Scientist: The site on this DUF1801 domain-containing protein from Bacteroidota mixes tyrosine rings and a methionine with lysines and an arginine. How does a nanobody cover the greasy parts while satisfying the polar ones?

The target sequence is MANYKFVSVDDYSRHIPKEHSKQFSELRNNIKSTIPEAEEIISYNMPAYKYNGILVYFAFFPNHIEFYPTPSGIAKFKEQLRDFVFAKGSIKFSFDKELPKKLIEDICKFRLDEKKRNKKTNH

The starting nanobody is QVQLQESGGGLVQPGGSLRLSCAASGSDFFALVAGWYRQAPGKQREPVAISYLTEPPEYAEPVKGRFTISRDNAQNKVYLQMNSLKPEDTAVYYCWLVDLDTEEESWGQGTQVTVSS

Computed backbone of the complex, before any changes:
């Protein structure tokens, strides 16, 4: 894992253990359906979603999922994160619990809107 | 922008230890990648230790087993513990990070480490 460089999110998906592949597909599809304007890429060896800059990343670890909405995504949704383990730029999702689909959608929409406002100032 | 300031450099005897610190100031941020580079006189700046989010730290071959990178995201600090120092480790050491949101690099101004008898 440390020496392998993923070339696409499809490539990344093929390296997910079978017991976690359902959650991977759920997370990926939830993001893609919510922000279809974003380009799905690999950035710093993680799935990432880009629209006028990076919106979100995520990564699968052996024991959990880390979701990286960046500091603004954390700050905006801090009250809704009370039951999660989170840091300034990341949220931990346990494999033993359902993904918080609505929260993920809301964060992704917020990040997209934020980057759309920045793109307007550059026109 | 993120401003980086190194501290903890100095003069030390061979076999000694130093702990470098890098404090980040400015707006709120989360480091995607953070690390230490060094530049000895007449040489190019080279990576020493790099801390990733999803992978184990990487170390330059000459420092493996002697140097340890760590970071404290709550305080926005990055550390380099340097043990068993050698004269070859003499260089200016630079803190470096990549911001999660912008993916832009930031560099510190550097701190001198001199290993001499």
């Amino acid at each position: 894992m440390a020496n392998y460089k993923f070339v696409s999110v499809d490539d990344y998906s093929r390296h997910i253990p079978k017991e976690h592949s359902k959650q991977f597909s759920e997370l990926r599809n939830n993001i893609k359906s919510t922000i279809p304007e974003a380009e799905e890429i690999i950035s710093y060896n993680m799935p990432a979603y880009k629209y006028n800059g990076i919106l979100v990343y995520f990564a699968f670890f052996p024991n959990h999922i880390e979701f990286y909405p960046t500091p603004s995504g954390i700050a905006k949704f801090k009250e809704q994160l009370r039951d999660f383990v989170f840091a300034k730029g990341s949220i931990k999702f346990s494999f033993d619990k359902e993904l918080p689909k609505k929260l993920i959608e809301d964060i992704c929409k917020f990040r997209l809107d934020e980057k759309k406002r920045n793109k307007k100032t550059n026109h | 922008q993120v401003q980086l300031q190194e501290s903890g450099g100095g003069l030390v005897q061979p076999g000694g230890s130093l702990r470098l610190s890098c404090a980040a100031s400015g707006s709120d941020f989360f480091a995607l990648v953070a690390g230490w580079y060094r530049q000895a006189p007449g040489k190019q700046r080279e990576p020493v230790a790099i801390s990733y989010l999803t992978e184990p730290p990487e170390y330059a071959e000459p420092v493996k087993g002697r140097f340890t990178i760590s970071r404290d995201n709550a305080q926005n600090k990055v550390y380099l513990q340097m043990n068993s120092l050698k004269p070859e480790d003499t260089a200016v050491y630079y803190c470096w990070l990549v911001d999660l949101d912008t993916e832009e690099e930031s560099w510190g101004q550097g701190t001198q480490v001199t290993v001499s008898s």

Colleague: Its loops must match shape and charge together. All structures and changes in binding here come from computation, not measurement. Numbering runs sequentially along each chain, without an antibody scheme, and substitutions are always in the binder.

Scientist: What happens with D28E, E55L, V98P and L100D?

Colleague: The design scores far below the start, with no reliable pose. Leucine cannot keep binder E55's salt bridge to target K5, and aspartate puts charge where CDR3's L100 lies against target Y57 and Y68. Either could hurt, as could proline's backbone constraint.

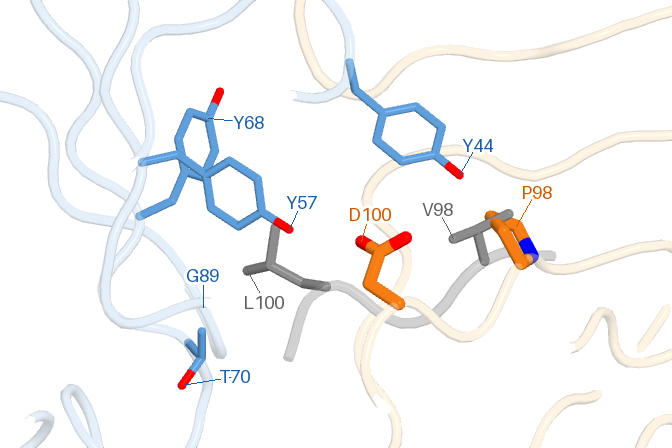
L100D and V98P on the earlier pose near target Y44, Y57 and Y68, with old side chains gray, new ones orange and target residues blue. Here and below, any dashes link polar atoms that lie close in one sampled model; only those that persist from model to model count as bonds in the text.

Scientist: And D28W, F30V, L32G and L53E?

Colleague: This falls far below the start, and its placement is uncertain. In CDR1, F30 originally rests on target Y68 and P71, and L32 on target Y44 and Y57. Shrinking both while charging CDR2's L53, another partner of target Y68, plausibly strips away hydrophobic contact.

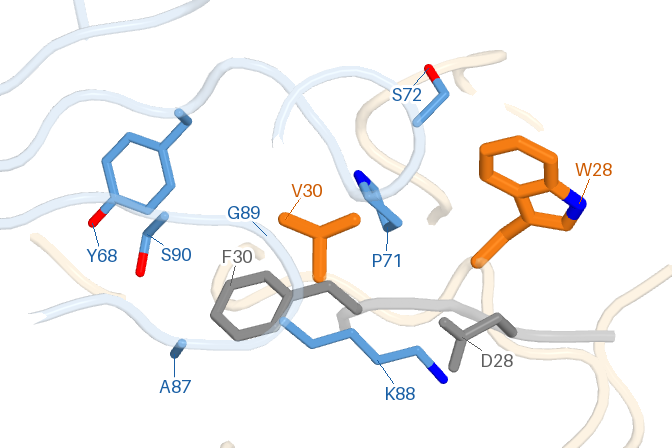
F30V and D28W near target Y68, P71 and K88.

Scientist: What about D28Y, F29E, L100V and E103F?

Colleague: They are expected to reduce affinity greatly, and no dependable pose emerges. Binder D28 and F29 only graze the target, but CDR3's E103 hydrogen-bonds to target S43 and Y57. Phenylalanine cannot do that, though its share of the loss is unknown.

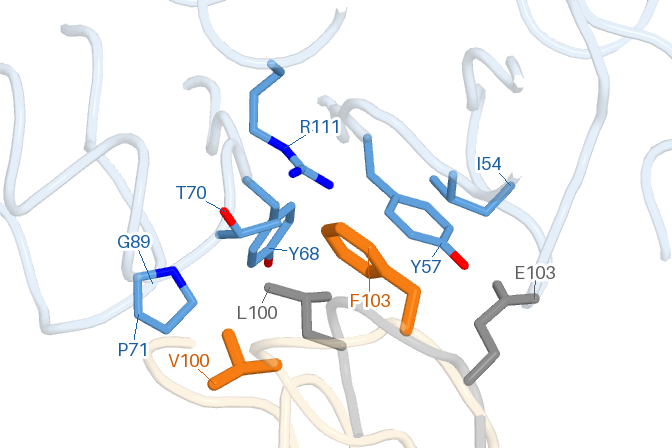
E103F and L100V near target I54, Y57 and Y68.

Scientist: How do E58D and L100A fare?

Colleague: The pair scores below the start. Binder position 58 makes no lasting contact either way. Alanine keeps the backbone hydrogen bond to target Y57 but gives up leucine's packing on target Y57, Y68, T70 and G89, a plausible cost.

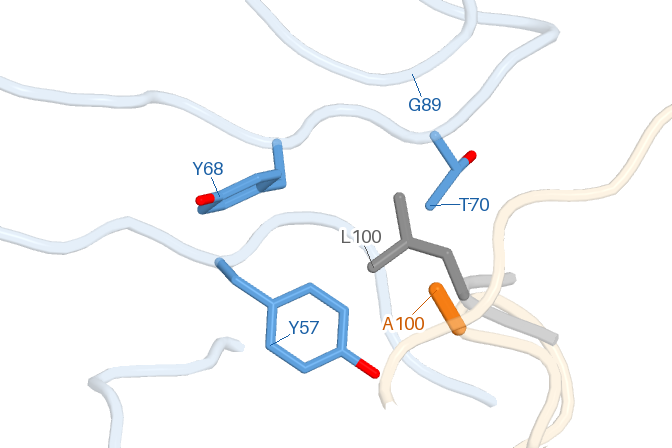
L100A near target Y57, Y68, T70 and G89.

Scientist: Suppose we take L32F and E103I.

Colleague: Predicted affinity drops sharply, with no trustworthy pose. Phenylalanine may crowd target Y44 and Y57, while isoleucine cannot make binder E103's hydrogen bonds. The two effects cannot be separated.

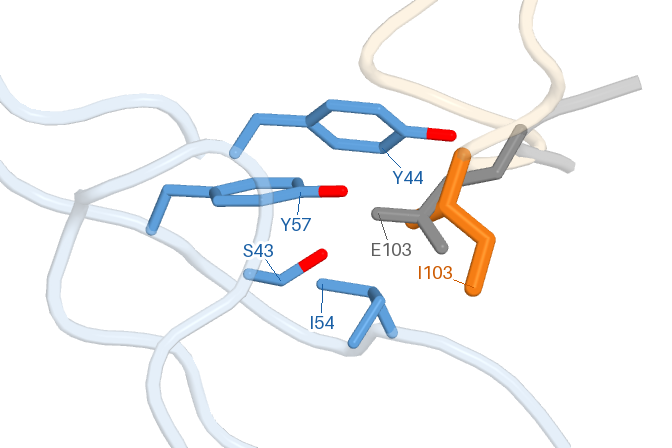
E103I near target S43, Y44, I54 and Y57.

Scientist: What of L32I, L100A and E104T?

Colleague: That design scores about level with the start. Binder I32 keeps target Y44 and Y57 and also reaches M46, perhaps offsetting the smaller alanine, which still touches target Y57. Neither residue at binder position 104 holds a steady contact.

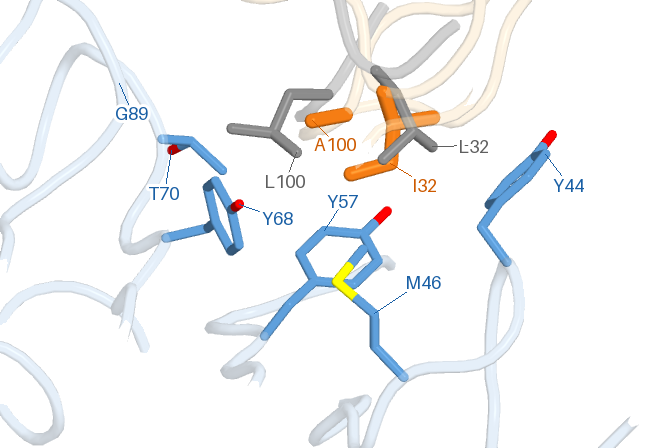
L100A and L32I near target Y44, M46 and Y57.

Scientist: And L32R, L53M and D101N?

Colleague: These land far below the start, without a credible pose. Neutral asparagine cannot form the salt bridges from CDR3's D101 to target R111 and K115, and arginine brings charge against the tyrosines that binder L32 touches. Both are plausible costs.

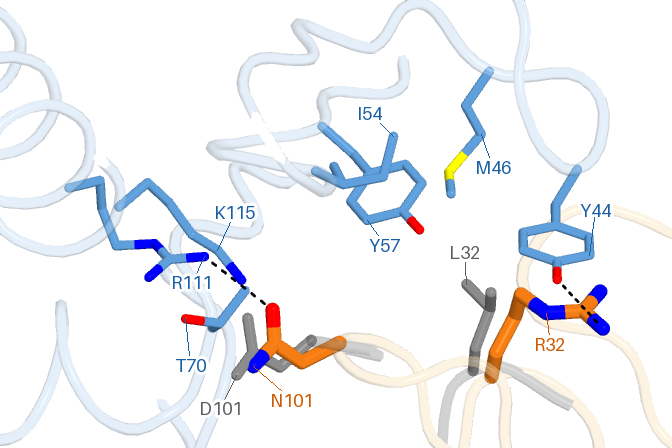
D101N and L32R near target Y44, Y57, R111 and K115.

Scientist: What do L32I and L100A do by themselves?

Colleague: They leave predicted affinity essentially unchanged. Binder I32 again adds target M46, and binder A100 keeps its backbone bond. The result matches the version with E104T, so that substitution appears neutral here.

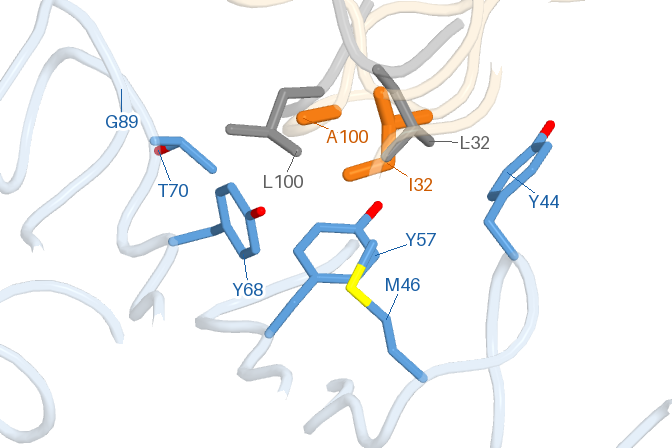
L100A and L32I near target M46, Y57 and Y68.

Scientist: How about F30Y, L32G and T54A?

Colleague: The design ranks below the start. Tyrosine retains the ring's packing and adds a hydrogen bond to target S90. However, glycine loses target Y57 and only brushes Y44, while alanine in CDR2 keeps target M46 but loses F61. Lost packing may outweigh the new bond.

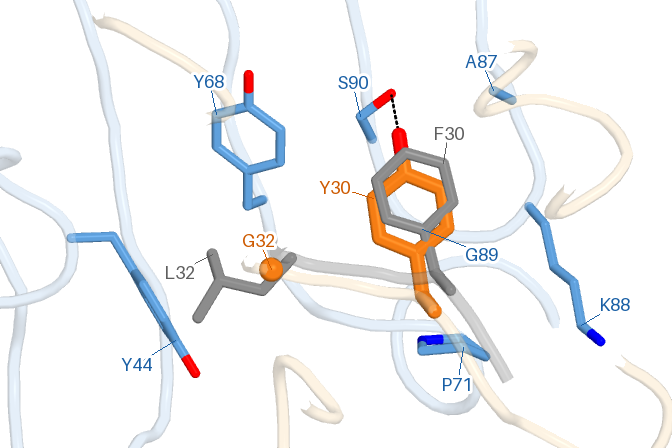
F30Y and L32G near target Y44, Y68 and S90.

Scientist: And L32I with T54A?

Colleague: It scores about the same as the start. Alanine again gives up target F61, while binder I32 and L53 both gain target M46. Binder E103 loses its hydrogen bonds, so gains and losses may cancel.

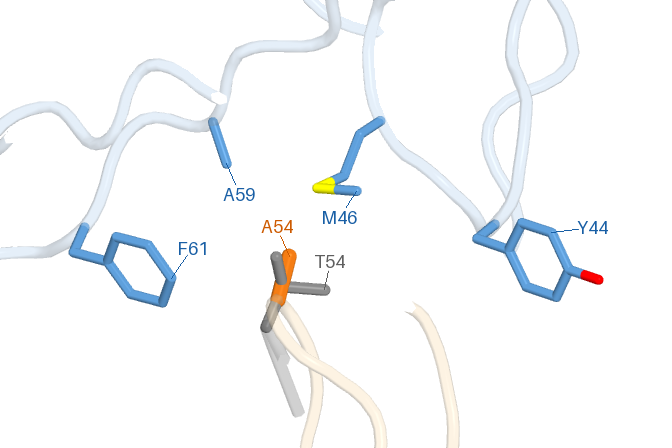
T54A near target M46, A59 and F61.

Scientist: What comes of F30Y and T54F?

Colleague: They are expected to reduce affinity. Tyrosine packs as binder F30 does, this time without the bond to target S90. Binder F54 adds target Y12 and A59 to M46 and F61. The contacts alone do not explain the decline.

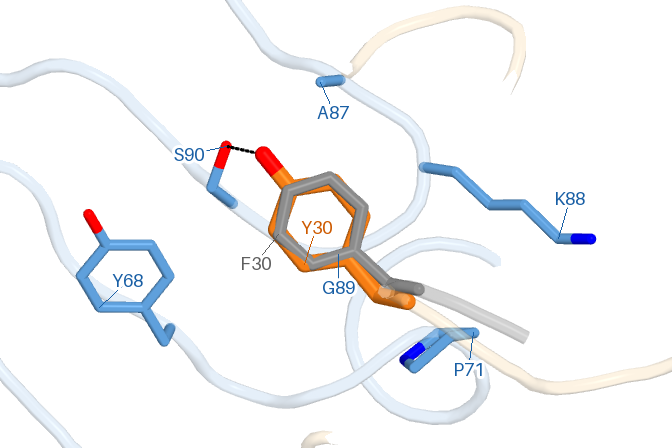
F30Y near target Y68, P71 and S90.

Scientist: Consider L32I, E58D, L100A and T102D.

Colleague: This scores above the start and becomes the running best, so all four carry forward. Binder I32 and A100 behave as before, and neither new aspartate has a steady target contact. Binder D101 loses target T70 but gains backbone hydrogen bonds with target I54 and K115. Since L32I with L100A is neutral, the aspartates seem to help indirectly, perhaps through loop shape or charge.

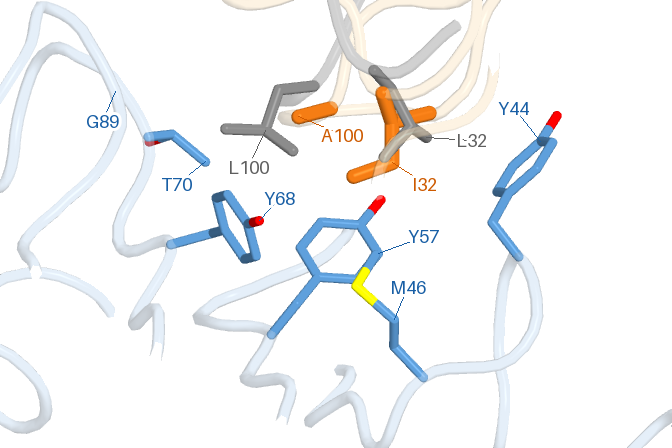
L100A and L32I near target Y44, M46 and Y57.

Scientist: On that background, what about V33A, E55Q and E104T?

Colleague: Together they are expected to enhance affinity, and all three join the running best. Binder A33 still touches target Y44, and glutamine trades the salt bridge with target K5 for a hydrogen bond. Binder Y52 now meets target Y44, possibly using room freed by alanine, and binder F29's backbone bonds to target K88. No single substitution can take the credit.

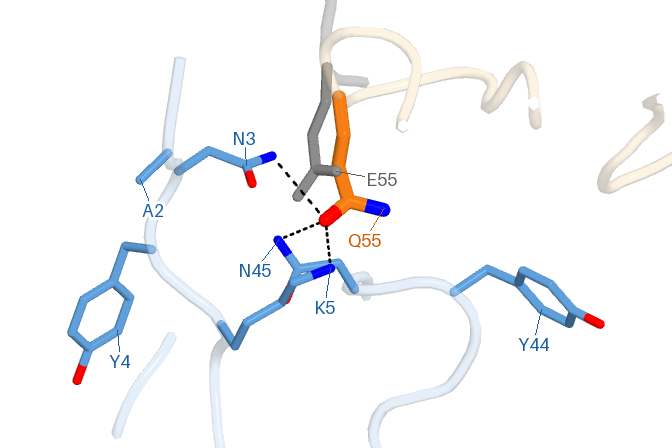
E55Q near target K5, Y44 and N45.

Scientist: And S27Y, F30V, Y52F and E103D?

Colleague: The design scores far below the running best, with no convincing pose. Valine removes the ring lying on target Y68 and P71. Aspartate keeps binder E103's charge but may be too short to reach target S43 and Y57. The other two could also contribute.

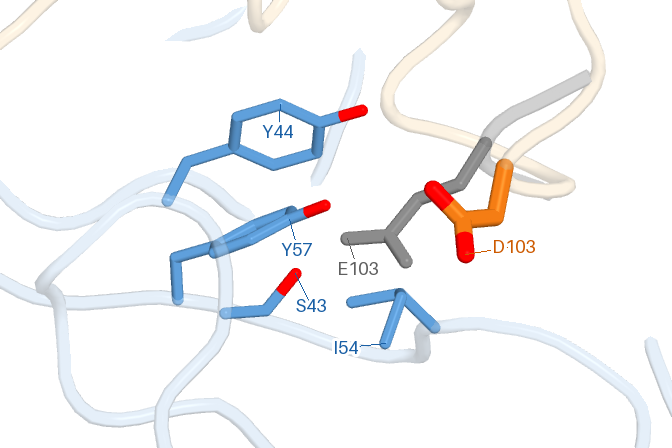
E103D near target S43, Y44 and Y57.

Scientist: What do D28R and I32V give?

Colleague: They score on a par with the running best, which stays as it is. Valine lets go of target M46 but holds Y44 and Y57. Binder position 28 only skims the target with either charge, which may explain the tolerance.

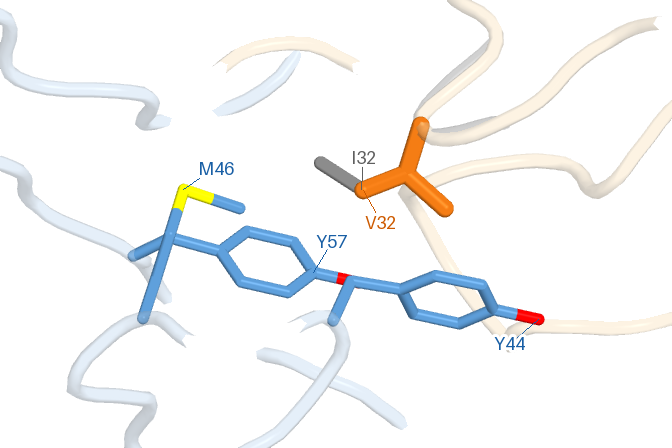
I32V near target Y44, M46 and Y57.

Scientist: How about S27G, T54D, A100I and D101S?

Colleague: A large reduction in affinity is predicted. Serine loses binder D101's salt bridges and backbone bonds. Isoleucine gains packing on target Y57, Y68 and T70 but loses the backbone bond to Y57. Aspartate also sets a charge against target M46 and F61, a likely mismatch.

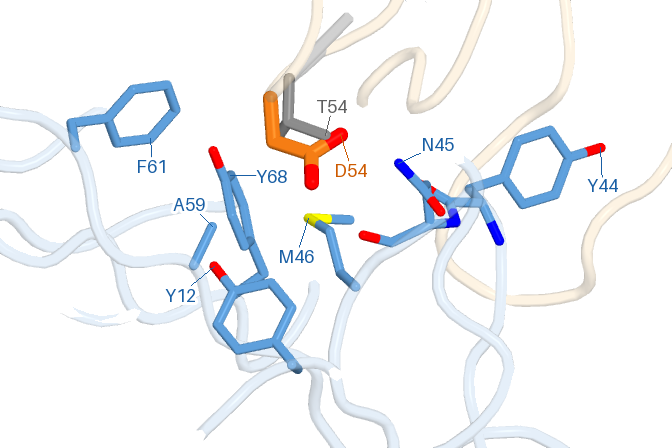
T54D near target M46 and F61.

Scientist: And I32V with T54A?

Colleague: That pair scores above the running best and is kept. Valine holds target Y44 and Y57 while releasing M46, and alanine holds target M46 while releasing F61. Smaller side chains may let the loops settle better, but the contacts do not establish why.

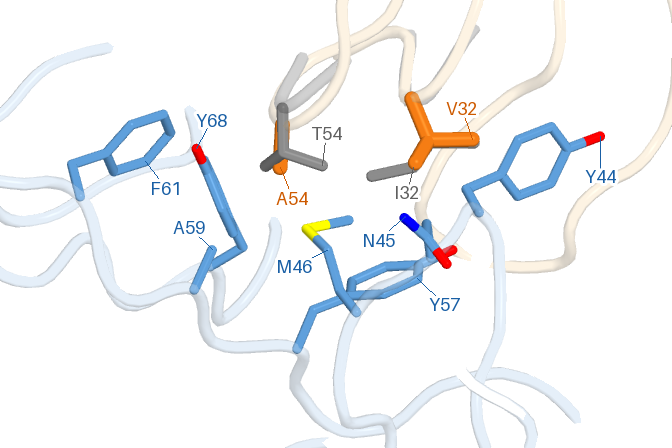
T54A and I32V near target Y44, M46, Y57 and F61.

Scientist: Which design is best overall?

Colleague: That one, which scores far above the start and has a confidently predicted interface. It carries L32V, V33A, T54A, E55Q, E58D, L100A, T102D and E104T.

Its sequence is QVQLQESGGGLVQPGGSLRLSCAASGSDFFAVAAGWYRQAPGKQREPVAISYLAQPPDYAEPVKGRFTISRDNAQNKVYLQMNSLKPEDTAVYYCWLVDADDETESWGQGTQVTVSS

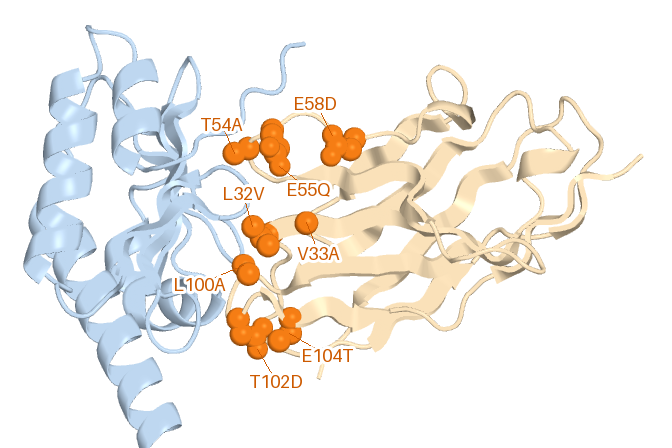
The final complex, with the target pale blue, the binder pale orange and side chains that differ from the start as orange spheres.

Scientist: So what does this target want from a binder?

Colleague: The predictions favor a ring at binder position 30 against target Y68 and P71, and a modest aliphatic residue at binder position 32 against target Y44 and Y57. Binder A33, Y52 and V98 also surround target Y44, while binder L53 and a small, neutral residue at 54 cover target M46.

They also favor keeping CDR3's polar contacts: binder D101 with target R111 and K115, binder E103 with target S43 and Y57, and binder position 100's backbone with target Y57. Alanine suffices at binder position 100 in the right company, and glutamine at 55 can serve target K5 and N45.

Designs that replace D101 or E103, put glycine at 32, or add charge or bulk against the hydrophobic patch all score lower. Those substitutions always come with others, so the predictions advise against them without proving any one responsible.